The target is the flagellar secretion chaperone FliS from Thermodesulfobacteriales.

Target sequence: MINRERYLENLVSTANTLRLVILLYDKAVASLKLAAEIMEKPEPSPEEINRKYEALGRAGEILAVLEGTLDLDRGGEIARNLREIYEALSAELLRVTAQDDPETVRRMVKVLSDLREAWAEAEVNLKKEGKLAPEGRSGGRSAGLTATL

Starting binder sequence: SDDDDDEEIEELAEQMSDLLSALNDMYEEAEEEEGDDGDDEERRRMRRRLARIFRRLGRRFARIKRRLFDDDD

The predicted pose of the binder on its target:
């Protein structure tokens, strides 16, 4: 039988790991924001142009890895939806790499930020479930459980 | 640099995929047990709460996908 305490510990561990993975989204967003800022410059220097393409390339690498590591057989409908989102973003990235379009890049940032926010909400909710030990959902337990900051 | 950053990125992306797969497996197990007269009511309650979390995550991702495909002419 599945140990209830171990199950709850796995939920908390999963939530803590989710925080680390969310940093990957932050890296992609930062790269796209930098590219969009450079695209909006009227006469970027050669060094700025190079940094723009490096930033777009970094975002593309992150998207490709995110899509390529998905387990569509085990991840269910959510993994399928994520794959389609990553695929669409990668296609848009190719287009904006070929011709500057900072408005499209900002929409890509919004999409990635919304995905990040969804993961962050799930992280919070998983931590709440892990803190609700078998004793209940209130803080009526002894101070030993107050390490749940 | 170079390929070390790519390995870190891939490792983090695999962790995210593994977590999603584990969450989906737990959700599917909860749905299967819905028709089962299992004896552990608390375990059933925990699975229902997990299913709500996963379902909400899925709705958010589906909404994001719809926005992405429907608003681009």
């Amino acid at each position: 039988m599945i140990n209830r305490e171990r199950y709850l510990e796995n939920l908390v561990s999963t939530a803590n790991t989710l925080r680390l993975v969310i940093l990957l989204y932050d890296k992609a967003v930062a790269s796209l924001k930098l590219a969009a800022e450079i695209m909006e410059k009227p006469e970027p220097s050669p060094e700025e142009i190079n940094r723009k393409y490096e930033a777009l390339g970094r975002a593309g690498e992150i998207l490709a890895v995110l899509e390529g590591t998905l387990d569509l057989d085990r991840g269910g409908e959510i993994a399928r939806n994520l794959r389609e989102i990553y695929e669409a973003l990668s296609a848009e990235l190719l287009r904006v790499t070929a011709q500057d379009d900072p408005e499209t890049v900002r929409r890509m940032v919004k999409v990635l930020s919304d995905l990040r926010e969804a993961w962050a909400e799930a992280e919070v909710n998983l931590k709440k479930e892990g803190k609700l030990a078998p004793e209940g959902r209130s803080g009526g337990r002894s101070a030993g459980l107050t390490a749940t900051l | 640099s170079d390929d070390d950053d790519d390995e870190e990125i891939e490792e983090l992306a695999e962790q995210m995929s593994d977590l999603l797969s584990a969450l989906n497996d737990m959700y599917e197990e909860a749905e299967e047990e819905e028709g089962d007269d299992g004896d552990d009511e608390e375990r059933r309650r925990m699975r229902r709460r997990l299913a709500r979390i996963f379902r909400r995550l899925g709705r958010r991702f589906a909404r994001i996908k719809r926005r992405l495909f429907d608003d681009d002419d």

Every structure and effect described here is computed, not measured.

With D6Y+E42Y+F54M, is binding to the target tightened or loosened?

Prediction: Loosened, by the look of it. In the starting binder, Asp6 on the first helix lies near the like-charged target Glu61. On the second helix, Glu42 forms a salt bridge with target Arg4 and Phe54 rests against target Ile78. Tyrosine cannot keep that charge pair, but the mutant has no reliable modelled position on the target, so the cause is uncertain.

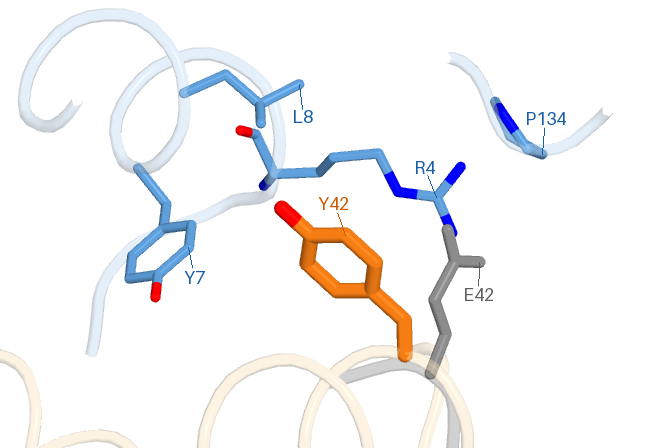
E42Y near target Arg4, Tyr7 and Leu8, with the old side chain gray, the new one orange and target residues blue. Only one of the repeated predictions is pictured each time, with dashes for its possible hydrogen bonds; the description keeps to bonds found in a majority of the models.

Does M16E+L23N+I53N leave predicted binding unchanged?

Prediction: No, binding goes down. Binder Met16 normally nestles among target Val21, Tyr25, Leu66 and Trp119, while binder Leu23 and Ile53 both meet target Leu126. The mutant cannot be placed with confidence. Putting a charge and two amides against these largely nonpolar surfaces probably costs water contacts without offering partners in return.

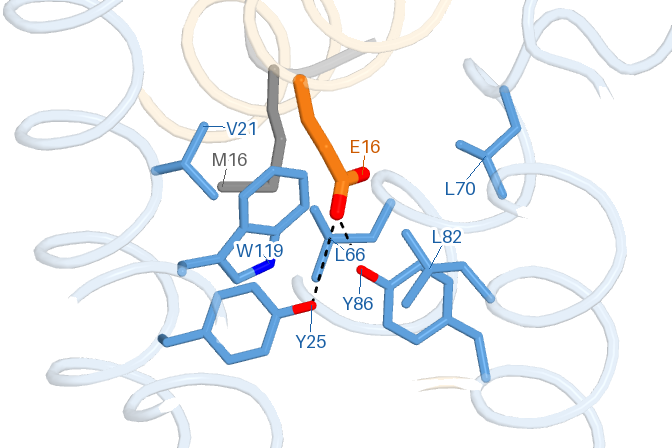
M16E with target Val21, Tyr25, Leu66 and Trp119.

What does M16H+S21V+F54Y do to the binder's computed affinity for the target?

Prediction: Raises it. Binder His16 keeps methionine's contacts with target Val21 and Leu66, gives up Tyr25 and Trp119, reaches Leu70 and hydrogen-bonds to Tyr86. A ring that can both pack and hydrogen-bond may suit this pocket. Binder Val21 adds target Asp71 to serine's contact with Arg74, and binder Tyr54 stays on target Ile78. The three share the credit, and this mutant becomes the parent sequence on which further substitutions are made.

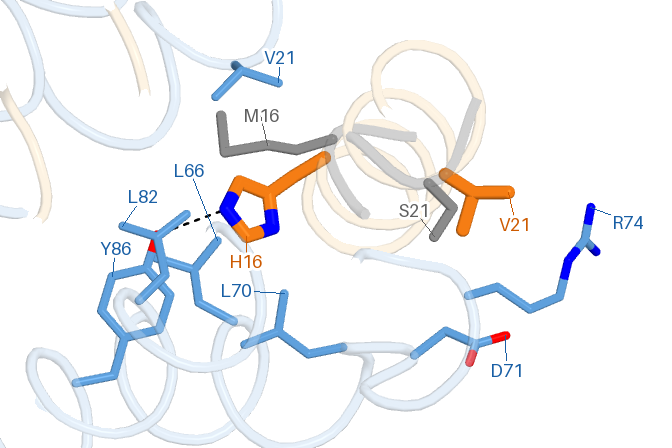
M16H and S21V with target Val21, Leu66, Leu70, Asp71, Arg74 and Tyr86.

Might the R43E+R56Y mutant be expected to bind the target more poorly?

Prediction: Yes, poorer binding is expected. Binder Arg56 forms a salt bridge with target Glu121. Tyrosine hydrogen-bonds to that glutamate and also meets target Ala118, but a neutral ring may be a poor exchange for an opposite charge. Binder position 43 only grazes the target's N-terminal end in either form. The parent sequence is kept.

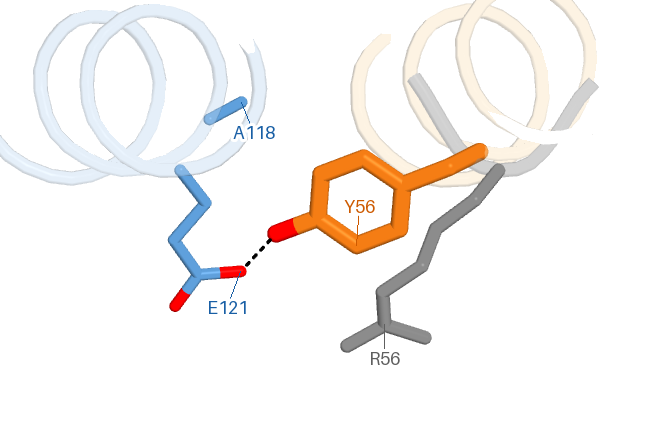
R56Y with target Ala118 and Glu121.

Could you tell me whether the D25E+L57I mutant loses or gains predicted affinity relative to the parent sequence?

Prediction: Neither gain nor loss. Binder Glu25 preserves aspartate's salt bridge with target Arg74. On the second helix, binder Ile57 still lies against target Ile78, Trp119 and Ala122, dropping only Ala118. Both substitutions conserve the side chain's chemistry, which probably explains the tolerance. Neither is carried forward.

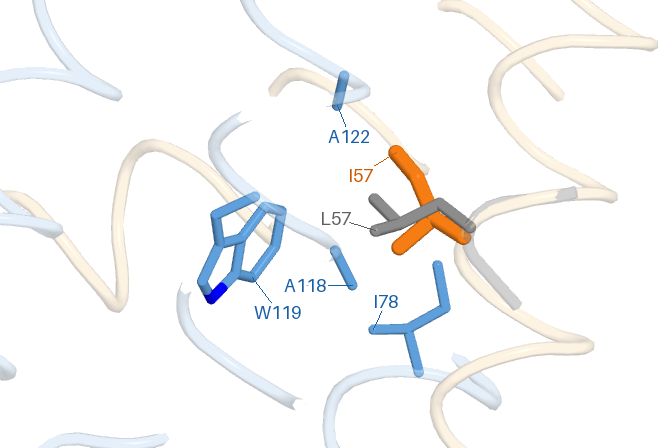
L57I with target Ile78, Ala118, Trp119 and Ala122.

Is the interaction with the target likely to be reinforced by D25E+I53M+K65A?

Prediction: No, likely undermined. Binder Lys65 hydrogen-bonds to target Asn81, pairs with Glu84 and lays its chain along Ile85, and alanine retains only the last of these. That is the likeliest cost, since binder Glu25 keeps its salt bridge and Met53 meets the same target residues as isoleucine: Ala122, Asn125 and Leu126.

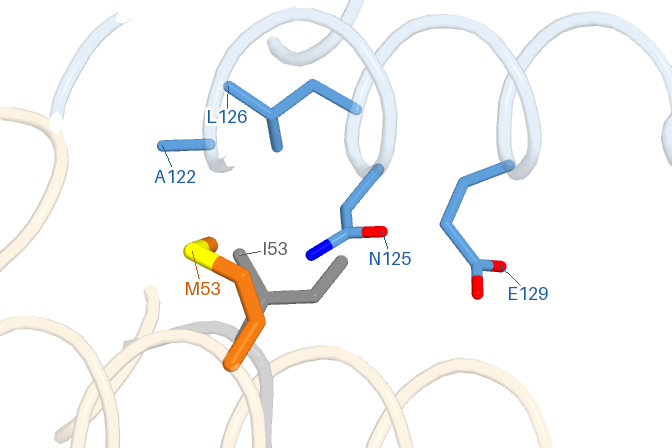
I53M with target Ala122, Asn125 and Leu126.

With L12V+L20F+A62S, does modelled binding tighten or loosen?

Prediction: It appears to loosen. Binder Leu20, on the first helix, sits among target Ile78, Ala79, Leu82 and Trp119. Phenylalanine trades Ala79 for Leu70, and nearby binder Ser17 loses a hydrogen bond to the backbone of target Asp71, suggesting that the ring crowds the site. Binder Val12 keeps leucine's partners, target Leu20 and Leu24. A new hydrogen bond from binder Ser62 to target Asn81 does not rescue the mutant.

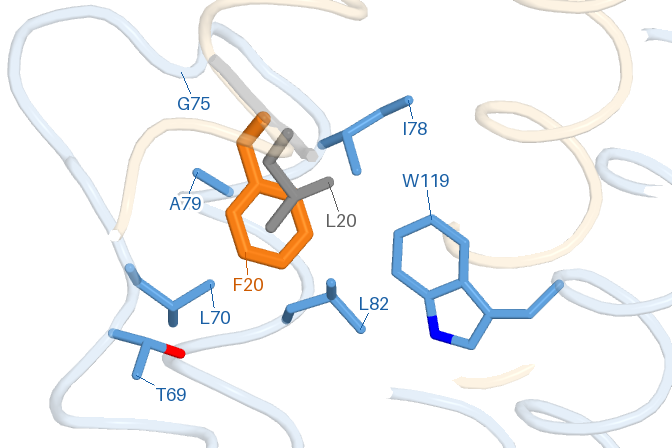
L20F with target Leu70, Ile78, Ala79, Leu82 and Trp119.

Does A30I+E42Q+R60E leave computed binding as it was?

Prediction: No, binding falls. Binder Glu60 still meets target Ala118 but loses arginine's salt bridge with Glu121, bringing a negative charge to an acidic stretch of the target. This seems to outweigh the new contact between binder Ile30 and target Tyr7. Binder Glu42 only brushes target Leu132 in the parent sequence, and glutamine has no lasting partner.

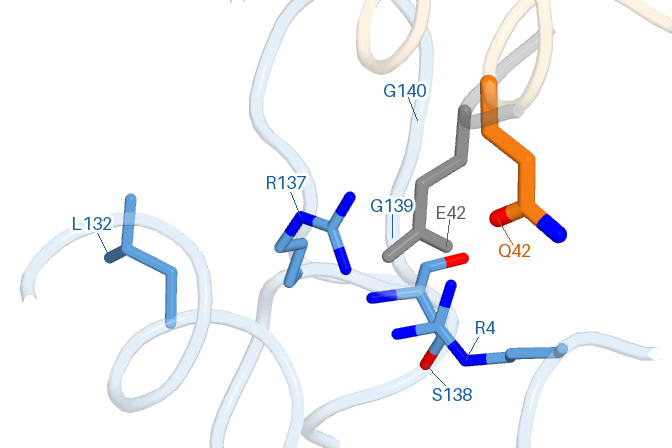
E42Q with target Arg4 and Leu132.

What does E8L+R56V+R67M do to the binder's predicted affinity?

Prediction: Lowers it. Two salt bridges disappear from the binder's second helix, Arg56 with target Glu121 and Arg67 with target Asp114. Valine hardly reaches the glutamate, and methionine finds no stable contact. Binder Leu8 also gives up glutamate's faint touch on target Lys27. Nonpolar side chains seem to offer little along these charged edges.

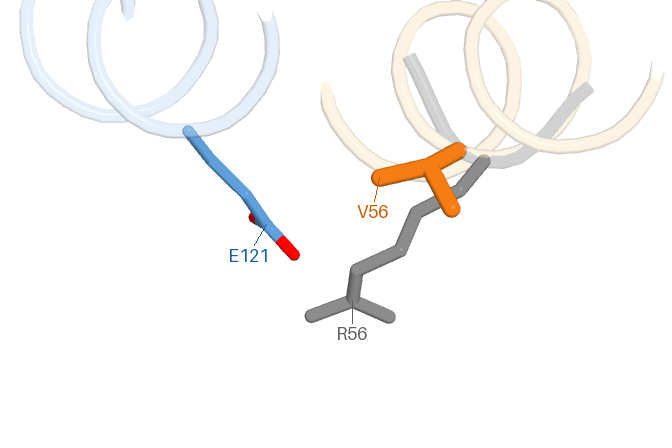
R56V with target Glu121.

Might the I9M+L20F+V21L mutant be expected to bind more weakly?

Prediction: Yes, weaker binding is expected. Binder Met9 keeps isoleucine's contacts with target Leu24 and Ile62 but loses Arg58 and Val65, and binder Leu21 keeps target Arg74 but loses Asp71. Binder Phe20 again exchanges target Ala79 for Leu70, while binder His16 no longer packs against target Tyr86. The recurring trouble points to excess bulk at position 20, although phenylalanine is never tested alone.

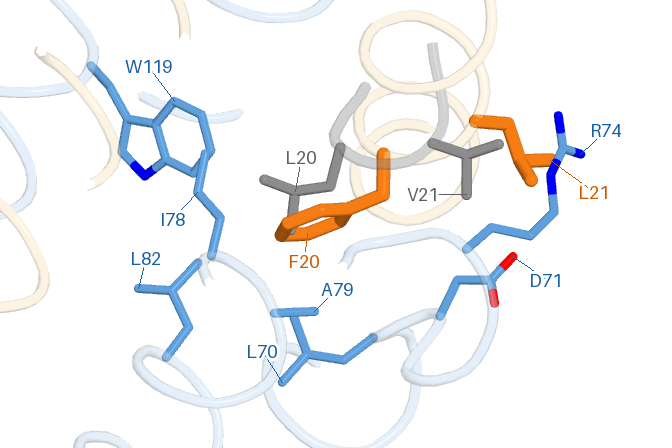
L20F and V21L with target Leu70, Asp71, Arg74, Ile78, Ala79 and Trp119.

Could you say whether L20V+I64T+F69M loses or gains computed affinity relative to the parent sequence?

Prediction: It gains affinity. Binder Val20 keeps target Ile78, Ala79 and Trp119 and exchanges Leu82 for Gly75, while its neighbor Leu19 gains target Val21. A smaller side chain may let the helix settle more comfortably, consistent with the phenylalanine mutants. Binder Thr64 stays on target Ile85 and Leu115, swapping Asp114 for Val111, and binder Met69 keeps phenylalanine's contacts with target Glu84 and Ala88. Their separate contributions are unknown, and all three enter the parent sequence.

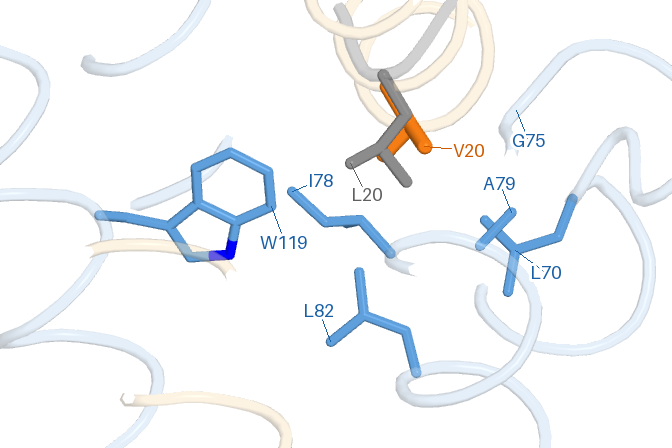
L20V with target Gly75, Ile78, Ala79, Leu82 and Trp119.

Is D5I+R43K+L50A likely to reinforce the interaction with the target?

Prediction: No, it likely undermines it. Binder Ile5 touches target Arg58 but cannot form aspartate's salt bridge, and binder Ala50 scarcely reaches target Tyr7, against which leucine packs. Either loss could matter. Binder position 43 merely shifts a glancing contact from target Ile2 to Asn3.

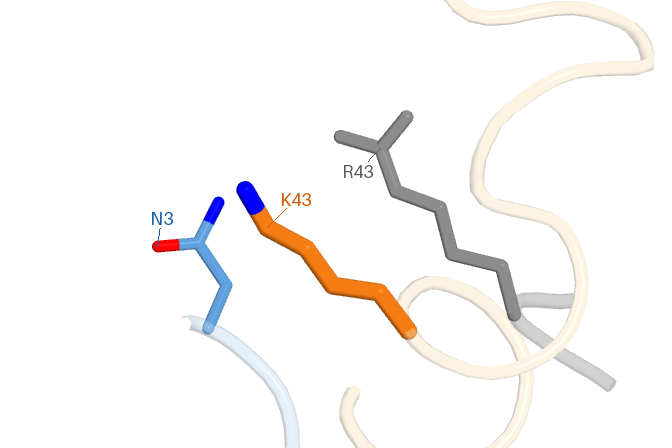
R43K near target Asn3, with the old binder laid onto the new pose.

With N24I+R47L+R49S, is predicted binding tightened or loosened?

Prediction: Loosened, it seems. Binder Asn24 hydrogen-bonds to the backbone of Arg74 in a target loop, whereas isoleucine can only rest against neighboring Gly75. Binder Ser49 reduces arginine's salt bridge with target Glu129 to a hydrogen bond. Binder Leu47 makes fuller contact with target Tyr7, but apparently not enough to repay these polar losses.

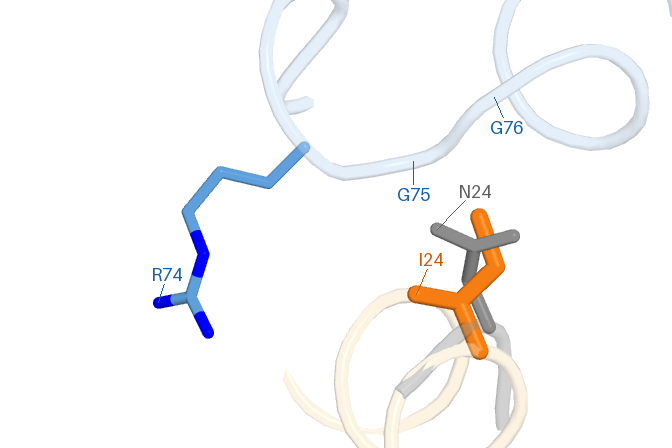
N24I with target Arg74, Gly75 and Gly76.

Does A13I+R60V leave modelled binding unchanged?

Prediction: No, binding goes down sharply. Binder Ala13 fits against target Val65 and Leu66, with a backbone hydrogen bond to Thr69. Isoleucine touches target Leu24, Val65 and Thr69 but loses Leu66 and the hydrogen bond, as though wedging the helices apart. Binder Val60 also forfeits the salt bridge with target Glu121, so crowding and lost charge may both contribute.

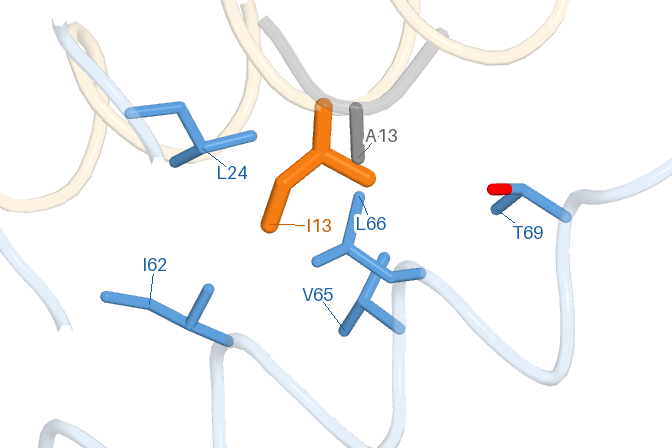
A13I with target Leu24, Val65, Leu66 and Thr69.

What does L12V+A22V+F61H do to computed affinity for the target?

Prediction: Lowers it. Binder Phe61, on the second helix, fills a hydrophobic patch formed by target Ile78, Leu82, Leu115, Ala118 and Trp119. The smaller, more polar histidine loses Ile78 and Ala118, a plausible cause. Binder Val22 only skims target Thr14. Binder Val12 keeps its partners, though its presence in two mutants predicted to bind less well leaves it under suspicion.

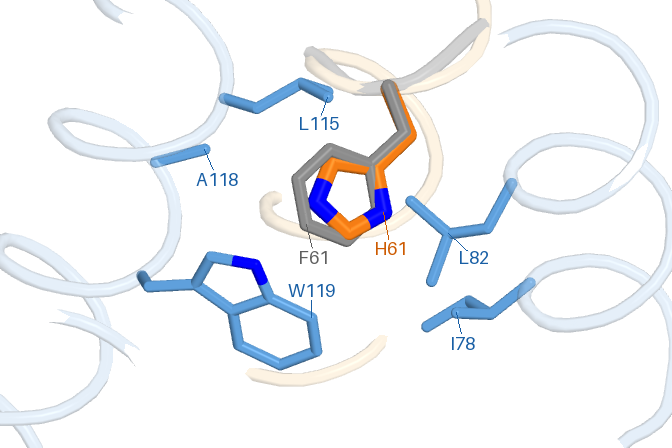
F61H with target Ile78, Leu82, Leu115, Ala118 and Trp119.

Might the F61G+R67I mutant be expected to bind the target more poorly?

Prediction: Yes, much poorer binding is expected. Binder Gly61 abandons the whole hydrophobic patch, barely approaching target Asn81 and Ile85, and glycine may also destabilize the helix. Binder Ile67 removes an unfavorable approach to target Lys110, but also the salt bridge with Asp114. The steeper fall than with histidine fits a need for a large side chain at position 61.

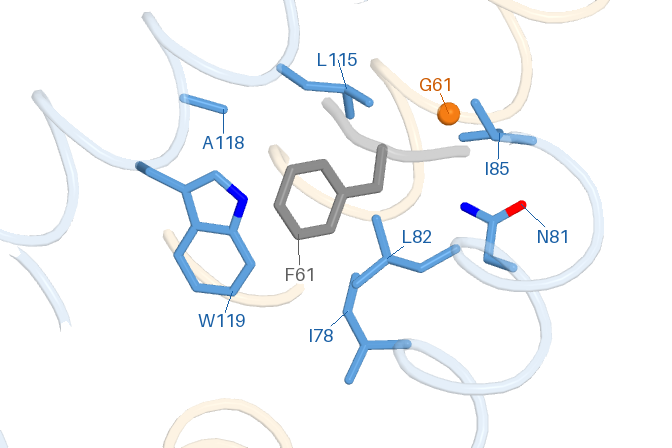
F61G with target Ile78, Leu82, Leu115, Ala118 and Trp119.

Could you tell me whether E11R+L57M loses or gains predicted affinity relative to the parent sequence?

Prediction: Neither, to any meaningful degree. Binder position 11 has no consistent target partner with either charge. Binder Met57 lets go of target Ala118 and Ala122 but holds Ile78 and Trp119, as isoleucine does, suggesting that hydrophobic cover of those two matters more than exact shape. The parent sequence stays as it is.

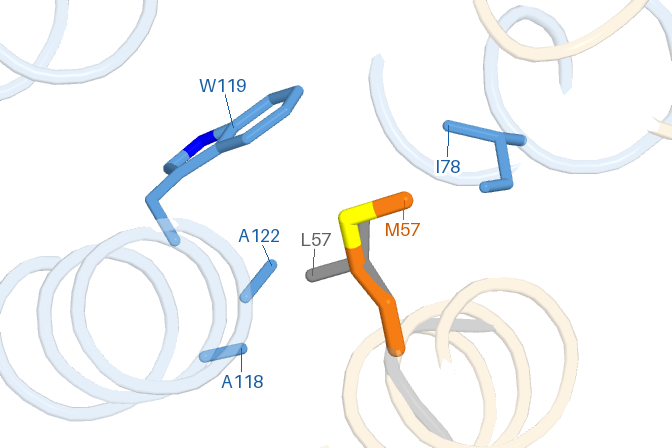
L57M with target Ile78, Ala118, Trp119 and Ala122.

Is the interaction likely to be reinforced by S17N+L57E+D71G?

Prediction: No, likely severely undermined. No dependable arrangement emerges for the complex, so the explanation rests on the parent's contacts. Glutamate at binder position 57 would put a charge against target Ile78 and Trp119, and asparagine could disturb the hydrogen bond from binder Ser17 to the backbone of target Thr69. Binder Asp71, in the tail, only grazes target Arg107 and probably matters less.

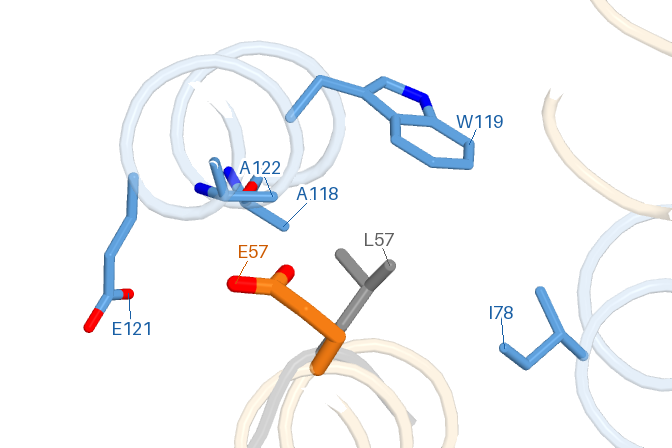
L57E with target Ile78, Ala118, Trp119, Glu121 and Ala122.

With Q15L+R43E, is modelled binding to the target tightened or loosened?

Prediction: Tightened, by the look of it. Binder Gln15, on the first helix, hardly touches target Thr17 and Leu20, whereas leucine packs against both and reaches Leu149 at the target's C terminus. Binder Glu43 remains at the fringe, near target Met1 and Ile2. The added hydrophobic contact is thus the likelier source of the gain, though it is not isolated. Both substitutions are kept.

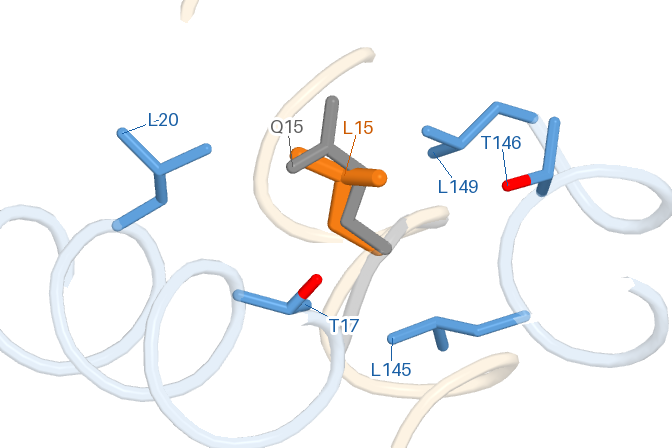
Q15L with target Thr17, Leu20 and Leu149.

The best design overall carries Q15L+M16H+L20V+S21V+R43E+F54Y+I64T+F69M. It is predicted to bind far better than the starting binder, with a confidently modelled interface.

Final binder sequence: SDDDDDEEIEELAELHSDLVVALNDMYEEAEEEEGDDGDDEEERRMRRRLARIYRRLGRRFARTKRRLMDDDD

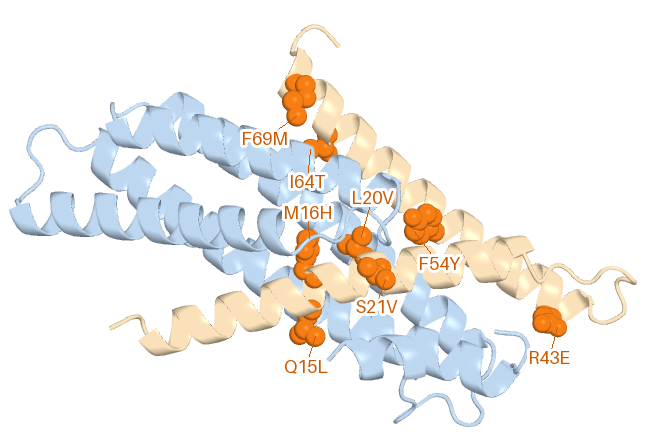
The final complex, with the target pale blue, the binder pale orange and side chains that differ from the start as orange spheres.

What does this target want from a binder?

The predictions favor two helices with closely fitted nonpolar faces, bearing in mind that every substitution is tested alongside others. On the binder's first helix, they favor a small residue at 13 against target Val65, leucine at 15 against target Thr17, Leu20 and Leu149, histidine at 16 to hydrogen-bond with target Tyr86, and compact valines at 20 and 21. On the second, they favor a large aromatic at 61 and leucine, isoleucine or methionine at 57, both covering target Ile78 and Trp119.

Around this core, the favored designs keep complementary polar groups. Binder Ser17 and Asn24 hydrogen-bond to the target's backbone, and binder Asp5 and Asp25 pair with target Arg58 and Arg74. Binder Arg49, Lys65 and Arg67 meet target Glu129, Glu84 and Asp114 respectively, while binder Arg56 and Arg60 share target Glu121.

The predictions argue against extra bulk at binder positions 13 and 20, acidic residues at 16 and 57, a smaller or more polar side chain at 61, and trading the edge salt bridges for nonpolar contact.